Client: The target is a winged helix-turn-helix domain-containing protein from Gammaproteobacteria: MSASRTKTSFYRRLLLAHLIEQGVNTVPKLEAEIGIPRRTAQDTINAMADLDIQCEFVGANKDGYYRINHWGAVNPQWVNQQISQIRQVLGYCG

The starting nanobody, numbered sequentially, is: EVQLVESGGGLVQPGRSLTLSCAASGFISDLIRMGWYRQAPGKQRELVAAIVARITDYADSVKGRFTISRDNAKNSIYLQMNSLRPEDTALYYCARRQYGGYGSAYYYWGQGTQVTVSS

Computed backbone of the complex, before any changes:
């Protein structure tokens, strides 16, 4: 049984925020590591603000990267502990 | 509480090689950043190499000489150190990314393994 759109949208934002903080911090890196389409990754990054997760692009185009400045109401310790299950629910390859 | 145990340090001559190992006592996802840091006497602890998924990150001073790898089945990371130099002499720590209360990020550290490169 697949997860609801609400849950998968929420988990995707958690997964990408986690990966960015761990150093997988550009759209090409995210695409390479978990197979997320570029547009979906960009939309997910933009949607982090809906959770008050502050994600900032630092630097210029080719040399720039994303950074998590603030997790808002999200508990990153919980996300860190659950990261394998979050990936499994989303069905992204590792 | 997952513990990290380093091994493989020792005394070697310049130009030789060593492999460091770090075993975790419990499962750690490959999506958790792990790495090697080192601290020489009188210096600050500095990054040597890190890995998350297949993304690797190296200090400039070790690029081309050191290689980090991860074996998920053994719950371990490794550091292959080639062409060792006296300035690589340090206590080498295994580390993993962790979050504390209120979301602050830090590293959980092993106890360290000494590498000494001397004639």
């Amino acid at each position: 049984m697949s997860a609801s759109r609400t849950k998968t949208s929420f988990y995707r934002r958690l997964l990408l925020a986690h990966l960015i903080e761990q150093g997988v911090n550009t759209v090409p890196k995210l695409e390479a590591e978990i197979g997320i389409p570029r547009r979906t990754a960009q939309d997910t990054i933009n949607a982090m603000a809906d959770l008050d997760i502050q994600c900032e692009f630092v630097g210029a185009n080719k040399d720039g990267y994303y950074r998590i400045n603030h997790w808002g109401a999200v508990n990153p310790q919980w996300v860190n502990q659950q990261i394998s299950q979050i990936r499994q629910v989303l069905g992204y390859c590792g | 509480e997952v513990q990290l145990v380093e091994s493989g340090g020792g005394l070697v001559q310049p130009g030789r090689s060593l492999t460091l190992s770090c075993a975790a006592s419990g499962f750690i996802s490959d999506l958790i950043r792990m790495g090697w840091y080192r601290q020489a006497p009188g210096k600050q602890r500095e990054l040597v190499a890190a890995i998350v998924a297949r993304i690797t990150d190296y200090a400039d001073s070790v690029k081309g000489r050191f290689t980090i790898s991860r074996d998920n089945a053994k719950n371990s990371i490794y550091l292959q150190m080639n062409s060792l130099r006296p300035e690589d002499t340090a206590l080498y720590y295994c580390a993993r990314r962790q979050y504390g209360g209120y979301g602050s990020a830090y590293y959980y550290w092993g106890q360290g393994t000494q590498v000494t490169v001397s004639s």

Where does it sit?

Consultant: Mostly against target helices, around H18, E21 and Q22, K29 to E33, and P76 to R87. All structures and binding effects here are computed estimates, not measurements.

Client: Binder I32 grazes target N80, R54 salt-bridges target E33, and Y99 rests on target E21, P76, Q77 and N80. Does I32->M + R54->Y + Y99->K gain binding?

Consultant: No, predicted binding drops sharply, and no reliable pose emerges. Losing the charge pair or the aromatic packing could contribute.

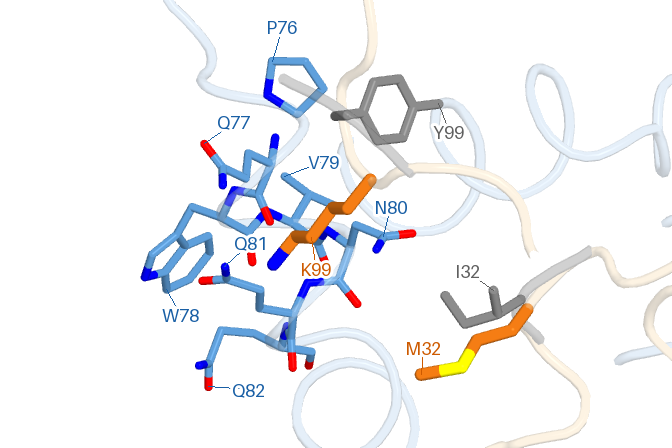
Y99->K and I32->M overlaid on the earlier pose near target P76 and N80, with old side chains gray, new ones orange and target residues blue. Throughout, dashed lines are the polar contacts of just the one model drawn; the text follows the consensus of the predictions, so the two can differ.

Client: Binder I55 lies against target K29 and E33, and R97 pairs with target E21. Would I32->Y + I55->K + R97->M make the complex more or less stable?

Consultant: Less stable, by prediction. Its placement is uncertain, but methionine cannot keep that salt bridge.

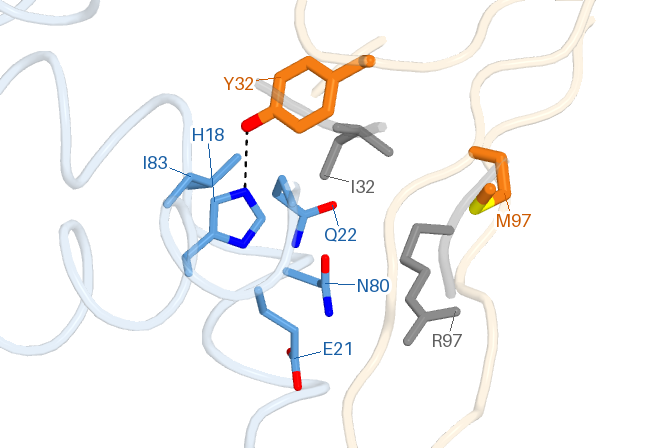
I32->Y and R97->M near target E21, Q22 and N80.

Client: At those same packing positions, is I32->L + I55->S + Y99->F stronger or weaker than the start?

Consultant: Much weaker in the model. Without a dependable pose, the cause stays open.

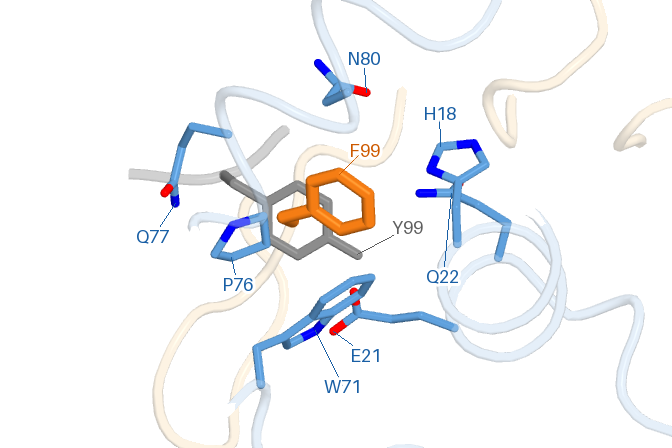
Y99->F near target H18, Q22 and P76.

Client: Binder D30 salt-bridges target R87, A53 touches target E33, and G101 brushes target Q77. Does D30->S + A53->S + G101->Y impair binding?

Consultant: Yes, severe impairment is predicted, with no trustworthy contacts to explain it.

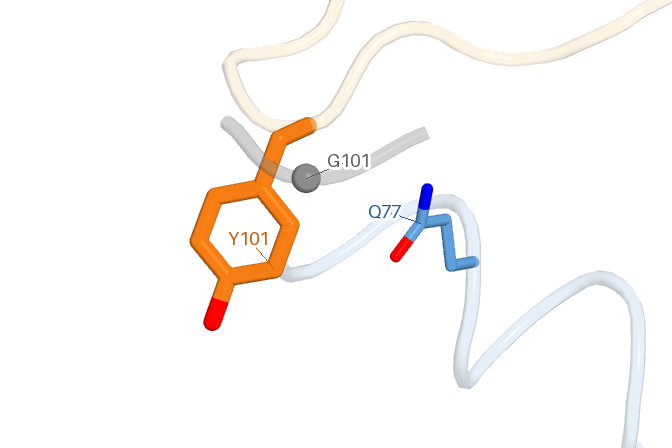
G101->Y near target Q77.

Client: Binder L31 nestles against target L19, I83 and R87, its backbone hydrogen-bonded to H18. Is D30->E + L31->Y + G101->S a gain-of-binding variant?

Consultant: Yes, the predicted gain is large, making this the best design so far. Y31 keeps the backbone bond and meets target I83 and R87, while E30 and S101 hold no lasting contact, so the D30 salt bridge appears dispensable here. Binder I32 now rests on target N80, and binder R33 on target G23. A broad ring may suit the isoleucine and arginine surface, but the three changes share the credit.

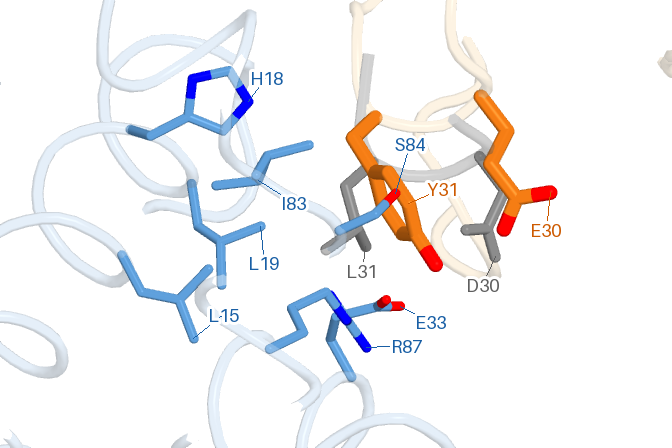
L31->Y and D30->E near target H18, I83 and R87.

Client: From there, with binder R54 and R97 still pairing with target glutamates, is the complex more or less stable with Y31->H + R54->N + R97->T?

Consultant: Far less stable, as computed, with no settled pose. Removing both charge pairs is a plausible cause.

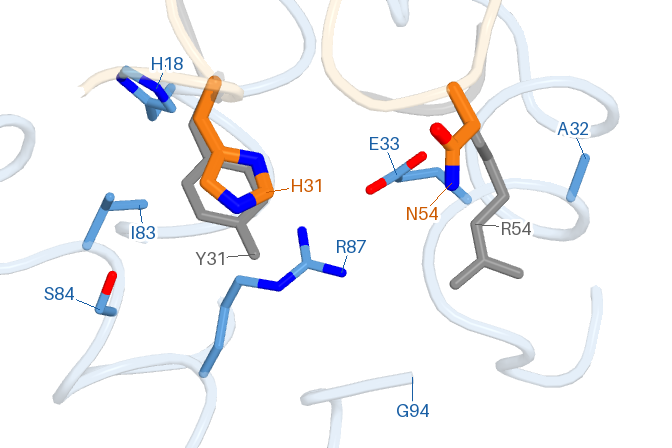
Y31->H and R54->N overlaid on the earlier pose near target E33, I83 and R87.

Client: Binder Y107 has no consistent target contact. Is Y107->D stronger or weaker than the best design so far?

Consultant: Much weaker, by prediction. D107 has no steady contact either. Binder R97 adds a bond to target E21's backbone, but binder G100 loses target Q77 and R33 loses target G23. The tyrosine may support CDR3's shape.

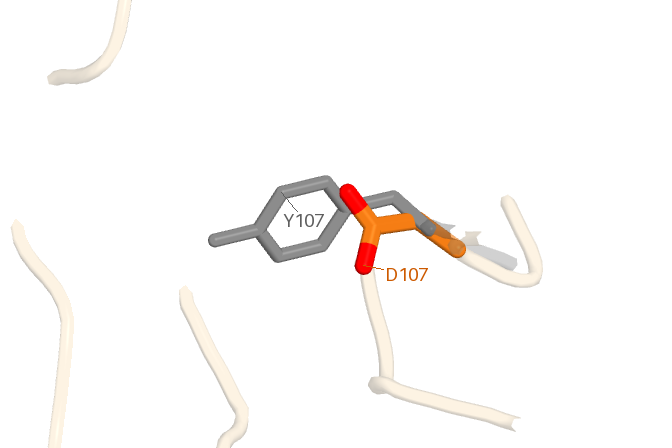
Y107->D, with no target residue close enough to draw.

Client: Binder Y99 now hydrogen-bonds to target H18 and Q22, R97 pairs with target E21, and G100's backbone bonds to target Q77. Is binding impaired by R97->F + Y99->F + G100->S?

Consultant: Yes, heavily, in the model. The pose is unresolved, though the phenylalanines lack the charge and hydroxyl that probably suit this polar patch.

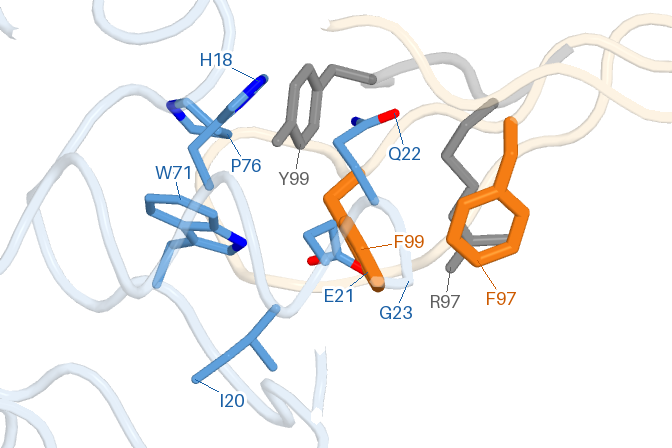
Y99->F and R97->F overlaid on the earlier pose near target H18, E21 and Q22.

Client: Binder T56 has no regular partner on the target. Does T56->I gain binding?

Consultant: No, it is predicted to be about neutral, presumably because isoleucine finds no partner either. T56 stays.

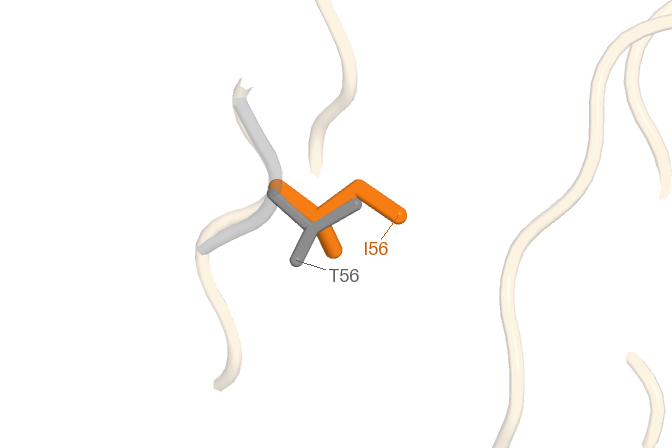
T56->I, with no target residue in range.

Client: Binder R54 holds target E33, I55 covers target V24, K29 and E33, and G103 skims target W71 and P76. Would R54->V + I55->R + G103->M raise or lower stability?

Consultant: Modelled stability falls greatly, leaving no credible pose. Valine cannot form the salt bridge, and R55 might repel target K29.

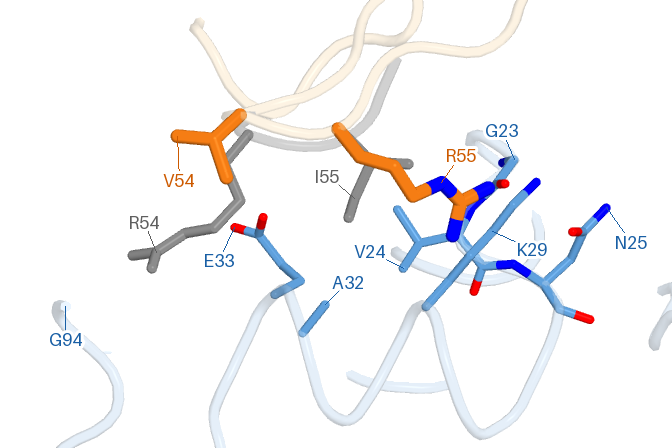
I55->R and R54->V overlaid on the earlier pose near target K29 and E33.

Client: Binder Y102 makes no persistent target contact. Is Y102->G a stronger or weaker binder?

Consultant: A stronger one, as predicted, and it becomes the best design so far. G102 makes none either, but binder R97 gains a bond to target E21's backbone and Y99 settles against target Q77. Glycine may let the loop seat better.

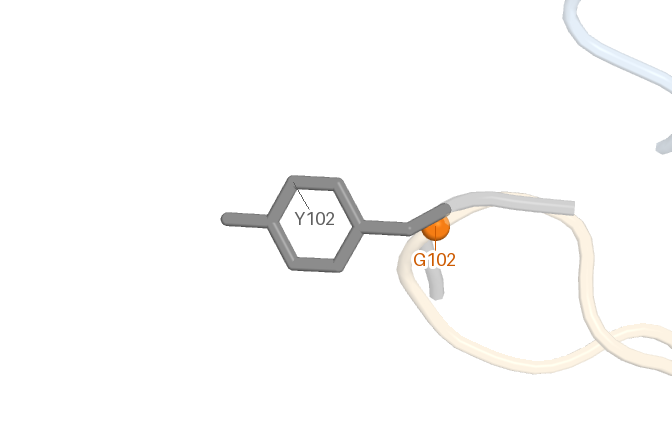
Y102->G, with no target residue near enough to show.

Client: Binder I32 touches target N80, A53 grazes target E33, and Y99 spans target H18, Q22, W71 and P76, among others. Does adding I32->L + A53->P + Y99->L impair binding?

Consultant: Yes, a large loss is expected. L99 keeps only packing with target Q77 and N80, and binder R54 loses its salt bridge. New contacts from binder F27 and S29 apparently cannot compensate.

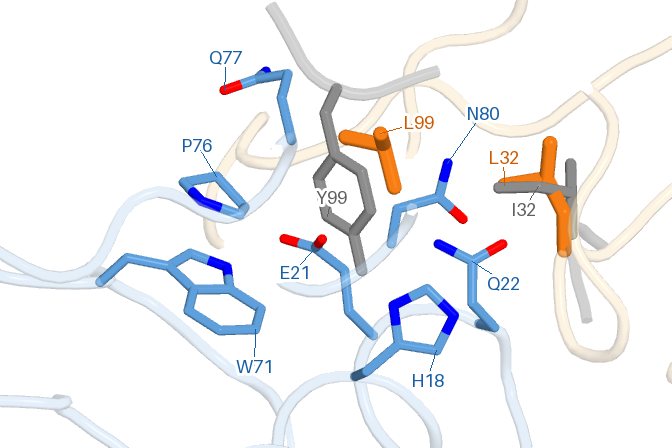
Y99->L and I32->L near target H18, Q77 and N80.

Client: Binder G103 still only skims target W71 and P76. Should G103->N count as a gain?

Consultant: No, it loses predicted binding, despite bonding to the backbone of target G72 and V74 and touching P76. Those contacts don't explain the loss.

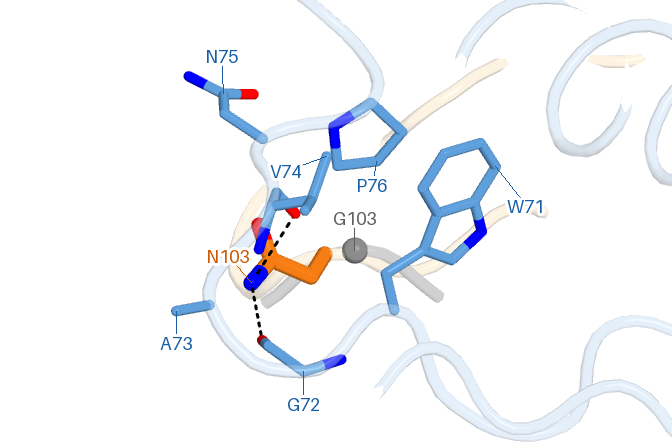
G103->N near target G72, V74 and P76.

Client: And with G103->Y replacing that glycine, is the complex more or less stable?

Consultant: Less stable, as modelled. The ring lies along target A73 to P76, while binder Y99 loses its packing against target Q77. Both replacements may restrict a loop shape that glycine allows.

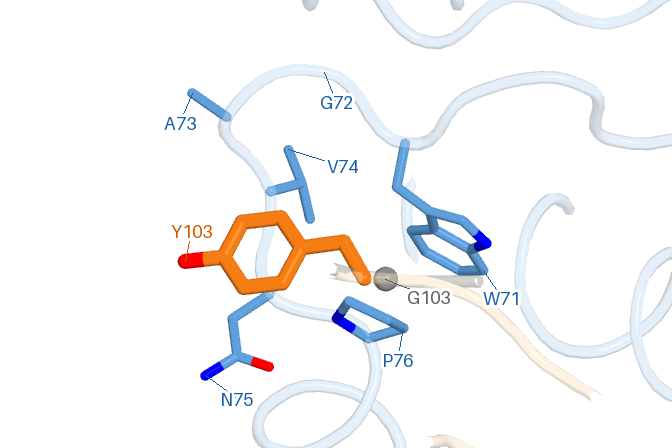
G103->Y near target A73 to P76.

Client: With binder I32 on target N80 and Y99 bonded to target H18 and Q22, is I32->E + Y99->M + G103->A stronger or weaker?

Consultant: Far weaker, by prediction. E32 hydrogen-bonds to target N80 and A103 to the backbone of target I68 and N69, but M99 lacks tyrosine's side-chain bonds and binder R97 loses its salt bridge. CDR3 seems to shift unfavorably.

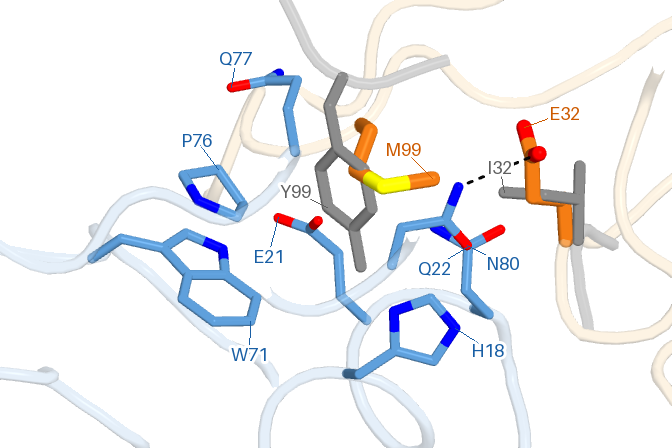
Y99->M and I32->E near target H18, Q22 and N80.

Client: Binder A105 leans on target E21. Is binding impaired by I32->L + G103->N + A105->P?

Consultant: Yes, greatly, in the model. L32 and P105 keep their partners, but binder Y99 loses target W71 and its backbone bond to Q77, and R33 loses target G23. Since G103->N alone costs less, the other changes probably add to the damage.

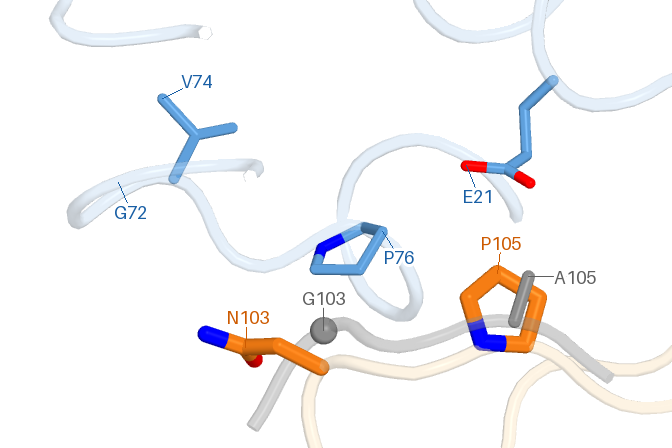
G103->N and A105->P near target E21, V74 and P76.

Client: Which design is best overall?

Consultant: D30->E + L31->Y + G101->S + Y102->G, predicted to bind far better than the start, with a confidently modelled interface: EVQLVESGGGLVQPGRSLTLSCAASGFISEYIRMGWYRQAPGKQRELVAAIVARITDYADSVKGRFTISRDNAKNSIYLQMNSLRPEDTALYYCARRQYGSGGSAYYYWGQGTQVTVSS

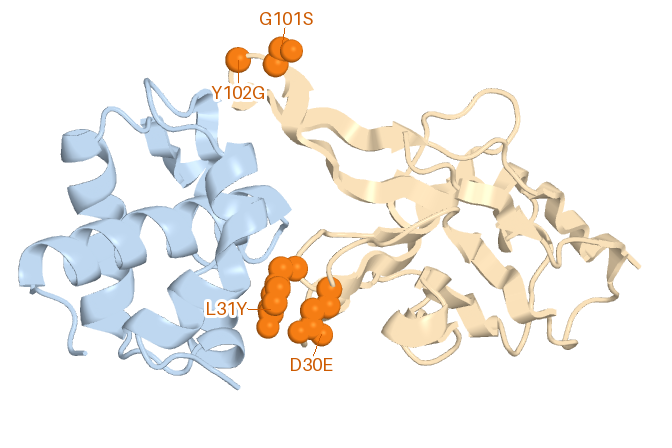
The final complex, with the target pale blue, the binder pale orange and changed side chains as orange spheres.

Client: What does this target want from a binder?

Consultant: The predictions favor tyrosine at binder 99, offering a ring and hydroxyl to target H18, Q22, W71 and P76, and arginines at 54 and 97 facing target E33 and E21. Binder Y31 covers target I83 and R87, isoleucines at 32 and 55 add packing, binder R33 holds target Q22, and binder D57 pairs with target K29. None of these is changed alone, so their individual roles are inferred.

Single changes favor glycine at binder 102 and 103, and tyrosine over aspartate at 107. The predictions argue against removing the arginines, replacing Y99 or enlarging G103, even when that brings new contacts.